# Side-chain replacements in a minibinder against a lipocalin-like protein

The binder covers a mixed surface of strands, loops and short helices on a lipocalin-like domain-containing protein from Hyphomicrobiales. Nothing here is measured: all structures and binding effects are computed predictions.

Target sequence: MAPTLPAPASLRRTSTPSRIPVRPNGPREPFASRWRMTSLQITDSQGKKADVPYSGQVIFSQSGTLSVQAMDQDPAAKPTTYTANGYEAYYGPVAIDEEKSTFTITVESSLVRNLIGQELQRVFEVAGDHLVITPVDPEEGWRVTYERL

Starting binder, 73 residues: EIVLEFEIRGHRFVAYRDERGGVTRYEIMLDPGLDEAVLDQAEAEVEREPVDPALRRAFLRKIAQAKRRVAAR

The two are predicted to dock like this:
Amino acid sequence: MAPTLPAPASLRRTSTPSRIPVRPNGPREPFASRWRMTSLQITDSQGKKADVPYSGQVIFSQSGTLSVQAMDQDPAAKPTTYTANGYEAYYGPVAIDEEKSTFTITVESSLVRNLIGQELQRVFEVAGDHLVITPVDPEEGWRVTYERL
Amino acid sequence: EIVLEFEIRGHRFVAYRDERGGVTRYEIMLDPGLDEAVLDQAEAEVEREPVDPALRRAFLRKIAQAKRRVAAR
């Protein structure tokens, strides 16, 4: 019978009468969480909308970085500002501003090299297990949705 | 696809057209950290180009954003 390394046990029991705290239902910021993309929608200057067959993941690490992986599922996709061979990949330090509901990533590493050194600011909205990311300038015409992993 | 591309003092300026489901959108690539003189030249270049008005508008908005960041320094 091989011994298992036991974890130290420390049992401290406290019993206090207390009021049940009221916790407000406020928005949650996306810190220290992982998100799977559920949609990408684009919009033209006339308000016409289309879904783009994208997939991906965004990760806000506890260490204060943002990591992005995304793929345009169209096998004939042409390169864009963010993609090469239909793939988007970058990471870097992120600053989250809960009061403005924005975050800013400073891109440290990227598949598309022109992104290195860019400061990308985004608007976020968190509601439970759903995250929406949009551009600060809405005329950029994109909207990405995610669900929490 | 790339639909406009030019270079000013070693800095590449690119406009991509992305067309999906009858919706056309333009994405603009600028280098980070451009100075005001380069941005002024880029603005002049975009103003001269005989391009789709929606492309020109998108490009000029991106340049204006970059100029605001320079001015805030």

Initially, the binder's second and third strands lie against the target around I42, V52 and the P79–T81 loop. The binder loop that follows reaches target N114–Q118, and the second helix faces the acidic target residues D137, E139 and E140. Each candidate is compared with the baseline, the best design up to that point.

## 1. R25I, R57K, R61Y

Together, R25I, R57K and R61Y greatly weaken predicted binding. In the baseline, binder R25 hydrogen-bonds to the target E140 backbone, R57 pairs with target E139, and R61 with target D137 and E139. The candidate cannot be placed reliably, so poorer charge pairing is only a possible cause.

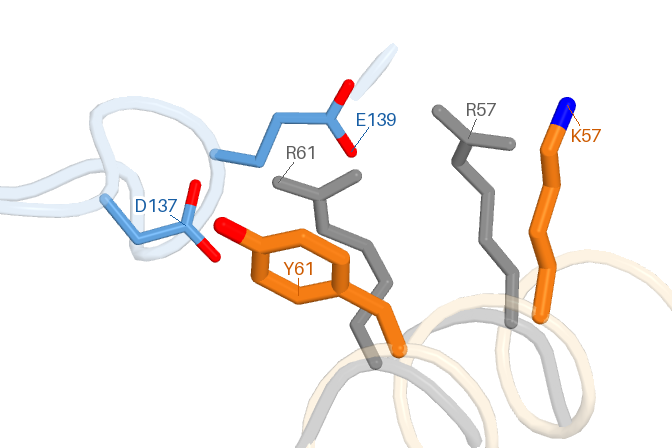
R61Y and R57K, overlaid on the baseline pose near target D137 and E139, with old side chains gray, new ones orange and target residues blue. In every panel, a dashed line is a polar contact in that particular model; some don't hold up in repeat predictions, and the text doesn't count them.

## 2. P32R, E47A

Incorporating P32R and E47A is expected to boost affinity, and both are carried forward. Arginine lies against target G117 and Q118 as proline does, binder position 47 makes no lasting contact, and binder R61 loses its salt bridge to target E139. These contacts do not explain the gain.

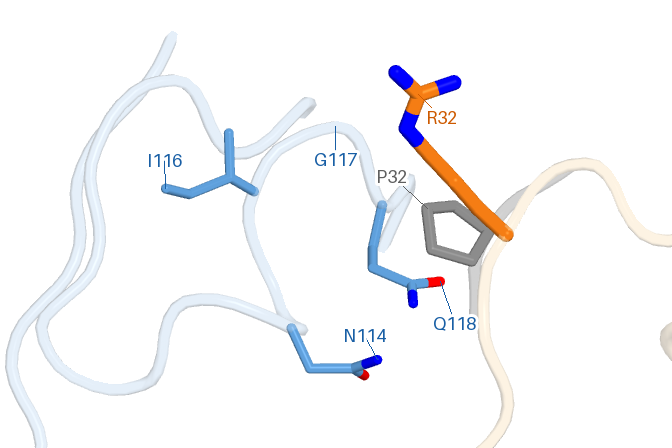
P32R beside target N114, I116, G117 and Q118.

## 3. D18I, R25I, R69Q

The binder with D18I, R25I and R69Q should bind more avidly than the baseline, and replaces it. On the second strand, I18 gains packing against target T80. On the third, I25 gives up the bond to the target E140 backbone but still meets target I42 and G141. Nonpolar packing plausibly suits both sites, while Q69 makes no lasting contact. Binder R61 regains its salt bridge to target E139, although G22 and Q65 lose their hydrogen bonds to the target.

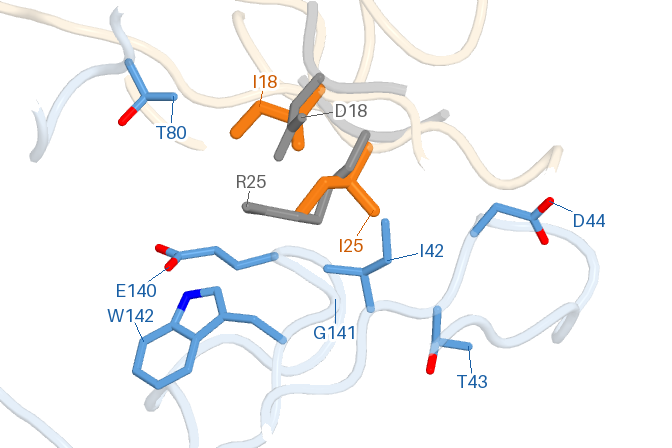
R25I and D18I near target I42, T80, E140 and G141.

## 4. R9K, E27S, A72R

With R9K, E27S and A72R, predicted affinity is roughly retained, and the baseline stands. The shorter serine still hydrogen-bonds to target T81, but lacks glutamate's bond to that residue's backbone and its packing against target T81 and Y82. Those contacts appear dispensable. Binder positions 9 and 72 do not engage the target.

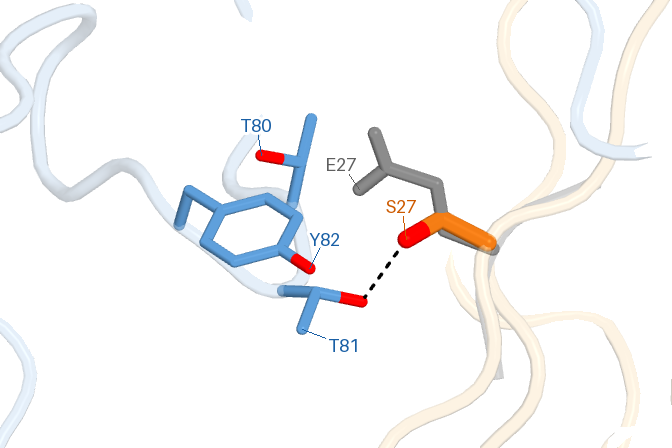
E27S beside target T80, T81 and Y82.

## 5. I8V, E27S, L55V

The combination of I8V, E27S and L55V strengthens modelled binding and is adopted. S27 again bonds to target T81, while binder R32 shifts its packing from target G117 and Q118 to N114, and binder Q69 bonds to the target E119 backbone. Neither valine contacts the target steadily. Since candidate 4 also carries E27S, the valines may help indirectly by adjusting the binder's fold.

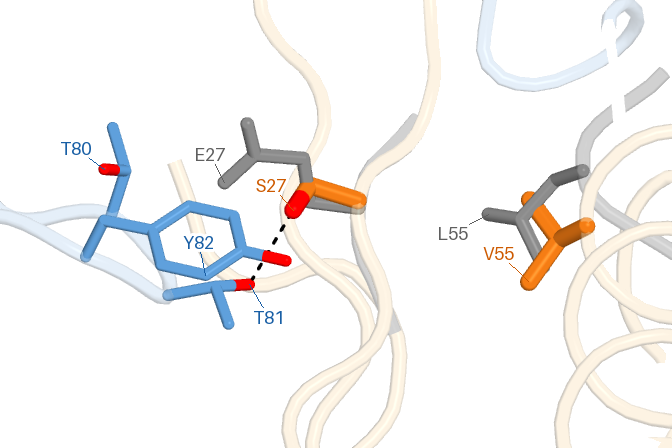
E27S and L55V, shown with target T80, T81 and Y82.

## 6. Y16F, G21H, R73Y

Introducing Y16F, G21H and R73Y is predicted to reduce affinity sharply. F16 preserves tyrosine's packing along target P79–T81, and H21 rests against target A50. Y73, however, cannot form the terminal arginine's salt bridge to target E119, and binder Q69 loses its bond there too. This may contribute, as may the lost packing of binder R32 against target N114 and I116.

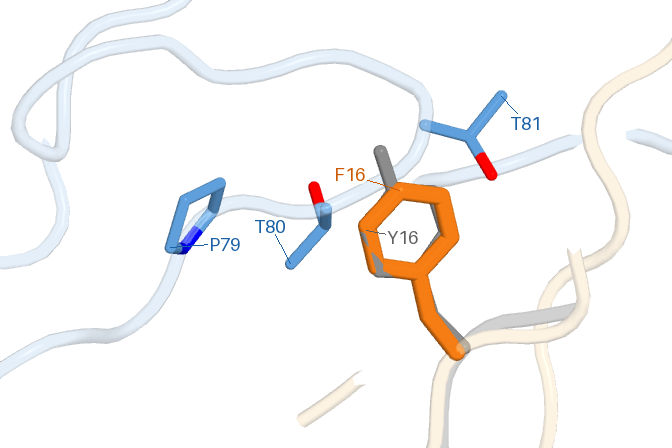
Y16F against target P79, T80 and T81.

## 7. T24N, R32M

A binder carrying T24N and R32M should bind less avidly than the baseline. Position 24 only grazes target D44 either way. Methionine trades arginine's packing against target N114 and I116 for G117 and Q118, and the hydrogen bond to the target I116 backbone disappears. This loop change seems the likelier cause.

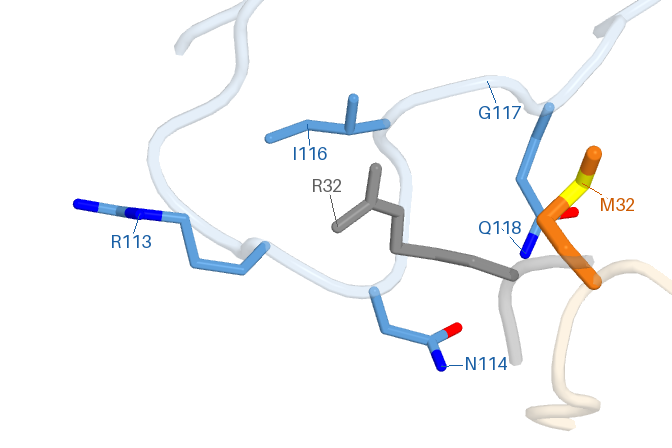
R32M near target N114, I116, G117 and Q118.

## 8. R20V, D31Q, R57N

For R20V, D31Q and R57N, computed affinity is diminished versus the baseline. V20 packs against target I42 and V52 but cannot pair with target D72. Q31 loses aspartate's hydrogen bond to target N114, and N57 loses the salt bridge to target E139. The added nonpolar contact apparently fails to offset these polar losses.

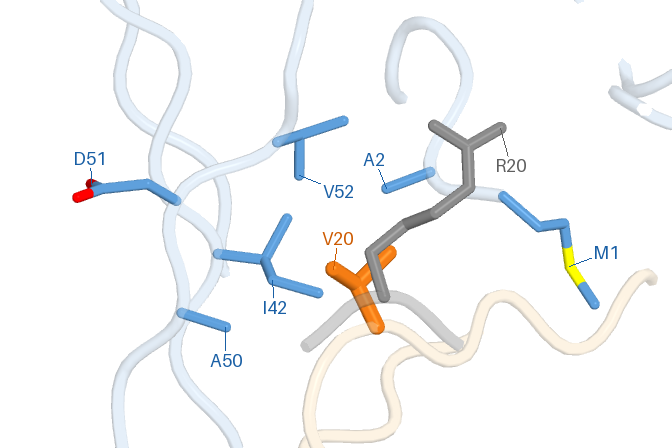
R20V near target I42, A50 and V52, with the baseline binder overlaid on the candidate's pose.

## 9. I28H, R61N, Q69R

Combining I28H, R61N and Q69R severely weakens predicted binding, leaving no dependable pose. In the baseline, binder I28 only brushes target T81, Q69 bonds to the target E119 backbone, and R61 bridges target D137 and E139. A short, neutral asparagine could not supply those salt bridges, although its effect is not isolated.

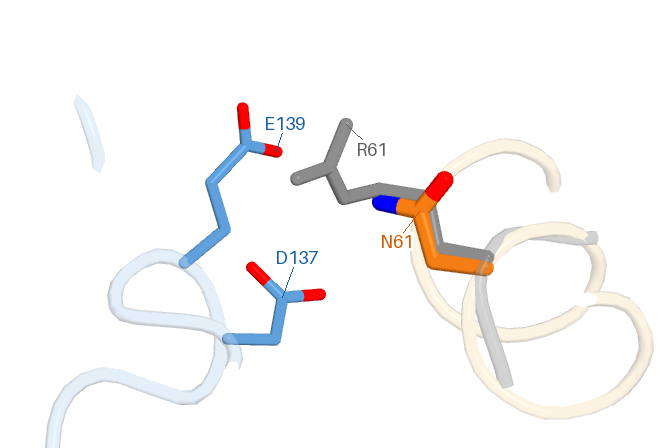
R61N, overlaid on the baseline pose beside target D137 and E139.

## 10. Y16E, D31S

Incorporating Y16E and D31S is expected to reduce affinity. E16 gains hydrogen bonds to target T81 but loses the ring's packing against target P79. Nearby, binder I18 leaves target T80, and binder S27 loses its bond to target T81. S31 no longer bonds to target N114. The new polar contacts seem a poor exchange.

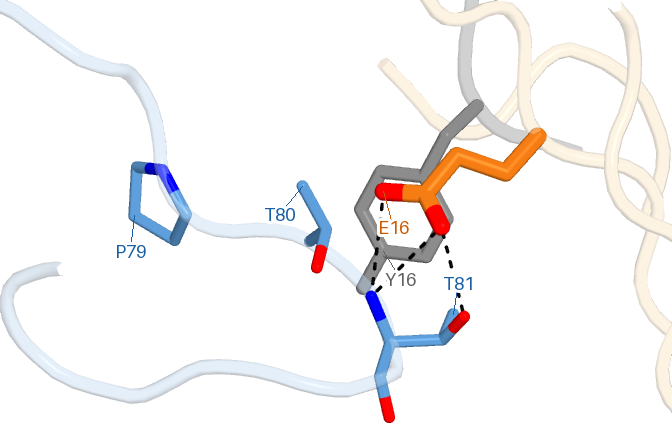
Y16E beside target P79, T80 and T81.

## 11. I28V, M29V, D31P

With I28V, M29V and D31P, the binder should bind far less avidly than the baseline. V28 loses only a marginal contact, and V29 keeps target T81 but exchanges target N114 for Q118. Proline removes the hydrogen bond to target N114 and may distort the binder loop, where R32 stops packing against target N114 and I116.

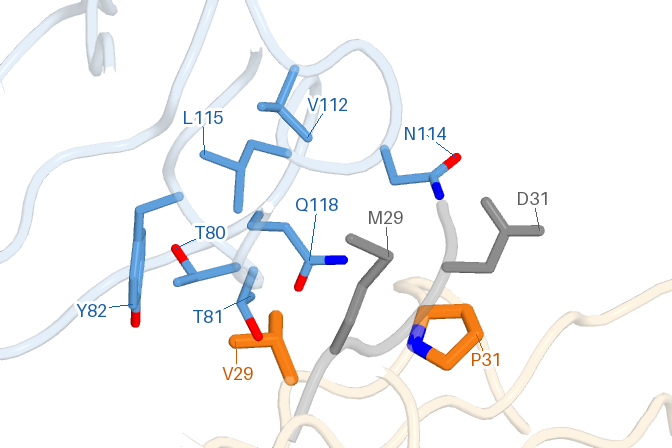
M29V and D31P near target T81, N114 and Q118.

## 12. R20W, R57Y, Q69F

Predicted affinity is greatly diminished with R20W, R57Y and Q69F. W20 meets target V52, P53 and the D51 backbone but forfeits the salt bridge to target D72. Y57 offers target E139 a hydrogen bond instead of a charge partner, and F69 loses the bond to the target E119 backbone. Aromatic bulk appears to substitute poorly for these polar interactions.

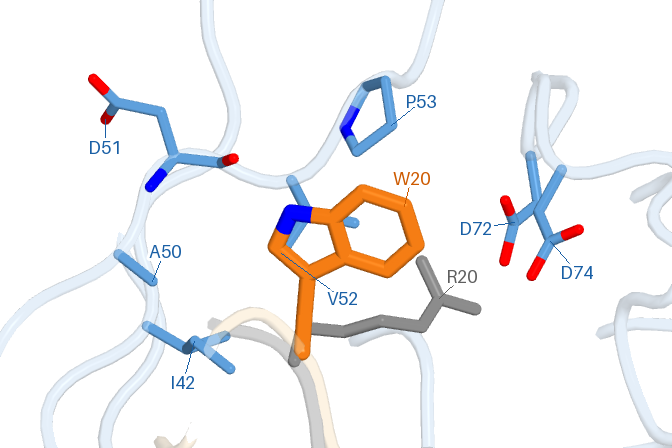
R20W among target D51, V52, P53 and D72.

## 13. R20S, V23R, T24S

The replacements R20S, V23R and T24S greatly weaken modelled binding, and the binder's placement is uncertain. Baseline V23 nestles between target I42–D44 and K48–A50, where a long, positive arginine probably fits badly. S20 also lacks the charge that pairs with target D72, whereas binder T24 has little contact to lose.

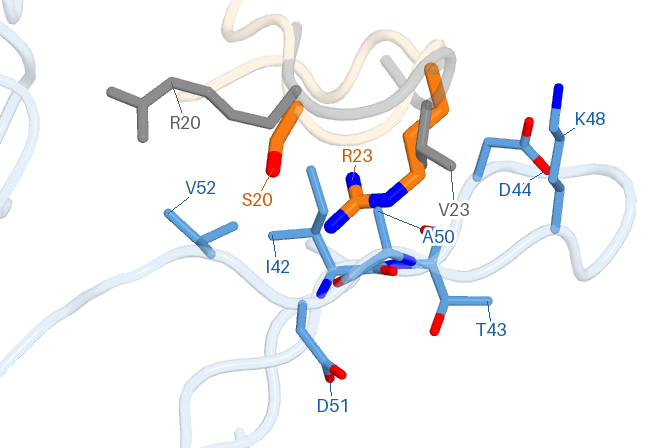
V23R and R20S, overlaid on the baseline pose near target I42, D44, K48 and V52.

## 14. M29R, D31P, R61H

Introducing M29R, D31P and R61H is predicted to reduce affinity steeply. R29 retains packing against target T81 and N114 and adds a bond to the target T80 backbone. However, P31 again lacks the bond to target N114, and H61 contacts target D137 and E139 without salt bridges, consistent with a mostly neutral histidine. These losses may outweigh the added bond.

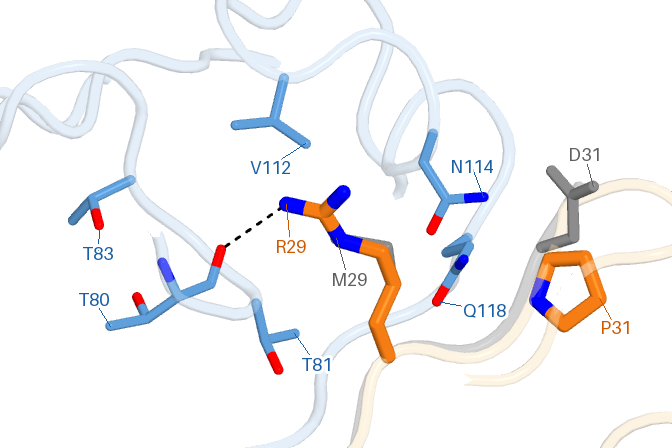
M29R and D31P near target T80, T81, N114 and Q118.

## 15. I18D, E19D, I25R

The binder with I18D, E19D and I25R should bind far less avidly than the baseline. D18 loses contact with target T80, while R25 keeps target I42 and G141 and recovers the bond to the target E140 backbone. Binder position 19 stays off the interface. This partial reversal of candidate 3 supports the isoleucine pair without separating their contributions.

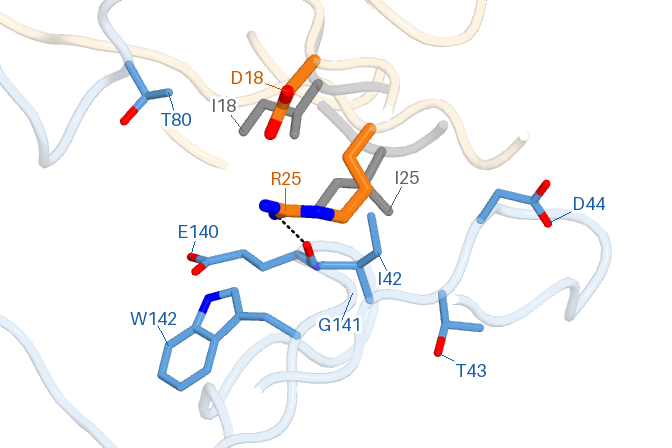
I25R and I18D near target I42, T80, E140 and G141.

## 16. R20K, I25R, S27F

For R20K, I25R and S27F, computed affinity falls far below the baseline, and no reliable pose emerges. Phenylalanine cannot reproduce serine's hydrogen bond to target T81 and may crowd that loop. Lysine may pair less well with target D72, and arginine returns a charge beside target I42. Their effects cannot be separated.

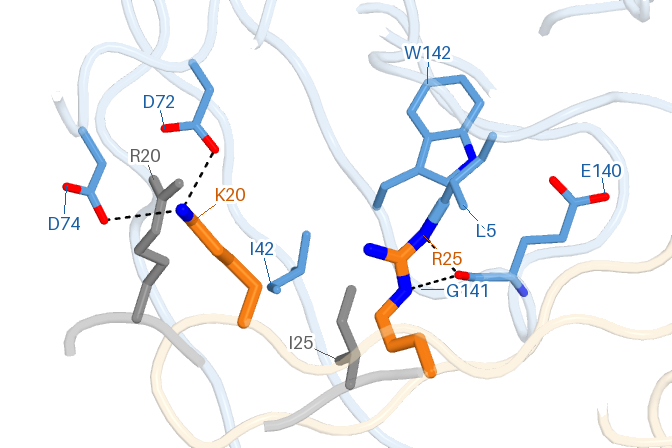
I25R and R20K, overlaid on the baseline pose near target I42, D72, E140 and G141.

## What the predictions favor

Candidate 5 is the best design overall, with predicted binding far stronger than at the start. It carries I8V, D18I, R25I, E27S, P32R, E47A, L55V and R69Q.

Final sequence: EIVLEFEVRGHRFVAYRIERGGVTIYSIMLDRGLDEAVLDQAEAEVAREPVDPAVRRAFLRKIAQAKRQVAAR

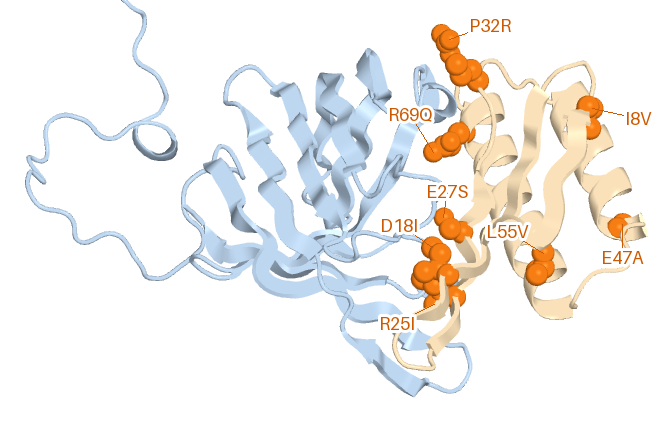
The final complex, with the target pale blue, the binder pale orange and side chains that differ from the start as orange spheres.

Because every candidate combines replacements, individual preferences are inferred. On the binder's strands, the predictions favor largely nonpolar packing: Y16 and I18 along target P79–T81, compact V23 and I25 around target I42, and M29 between target T81 and N114. A small hydroxyl at binder position 27 suffices for target T81.

Around this packing, they favor matched polar partners. Binder R20 pairs with target D72, and binder R57, R61 and K62 complement target D137, E139 and E140. Binder D31 and R32 hold target N114 and I116, while binder Q69 and R73 engage target E119.

The predictions disfavor combinations that remove the salt-bridging arginines, put charges at binder positions 16, 18, 23 or 25, place a ring at 27, or replace D31, especially with proline.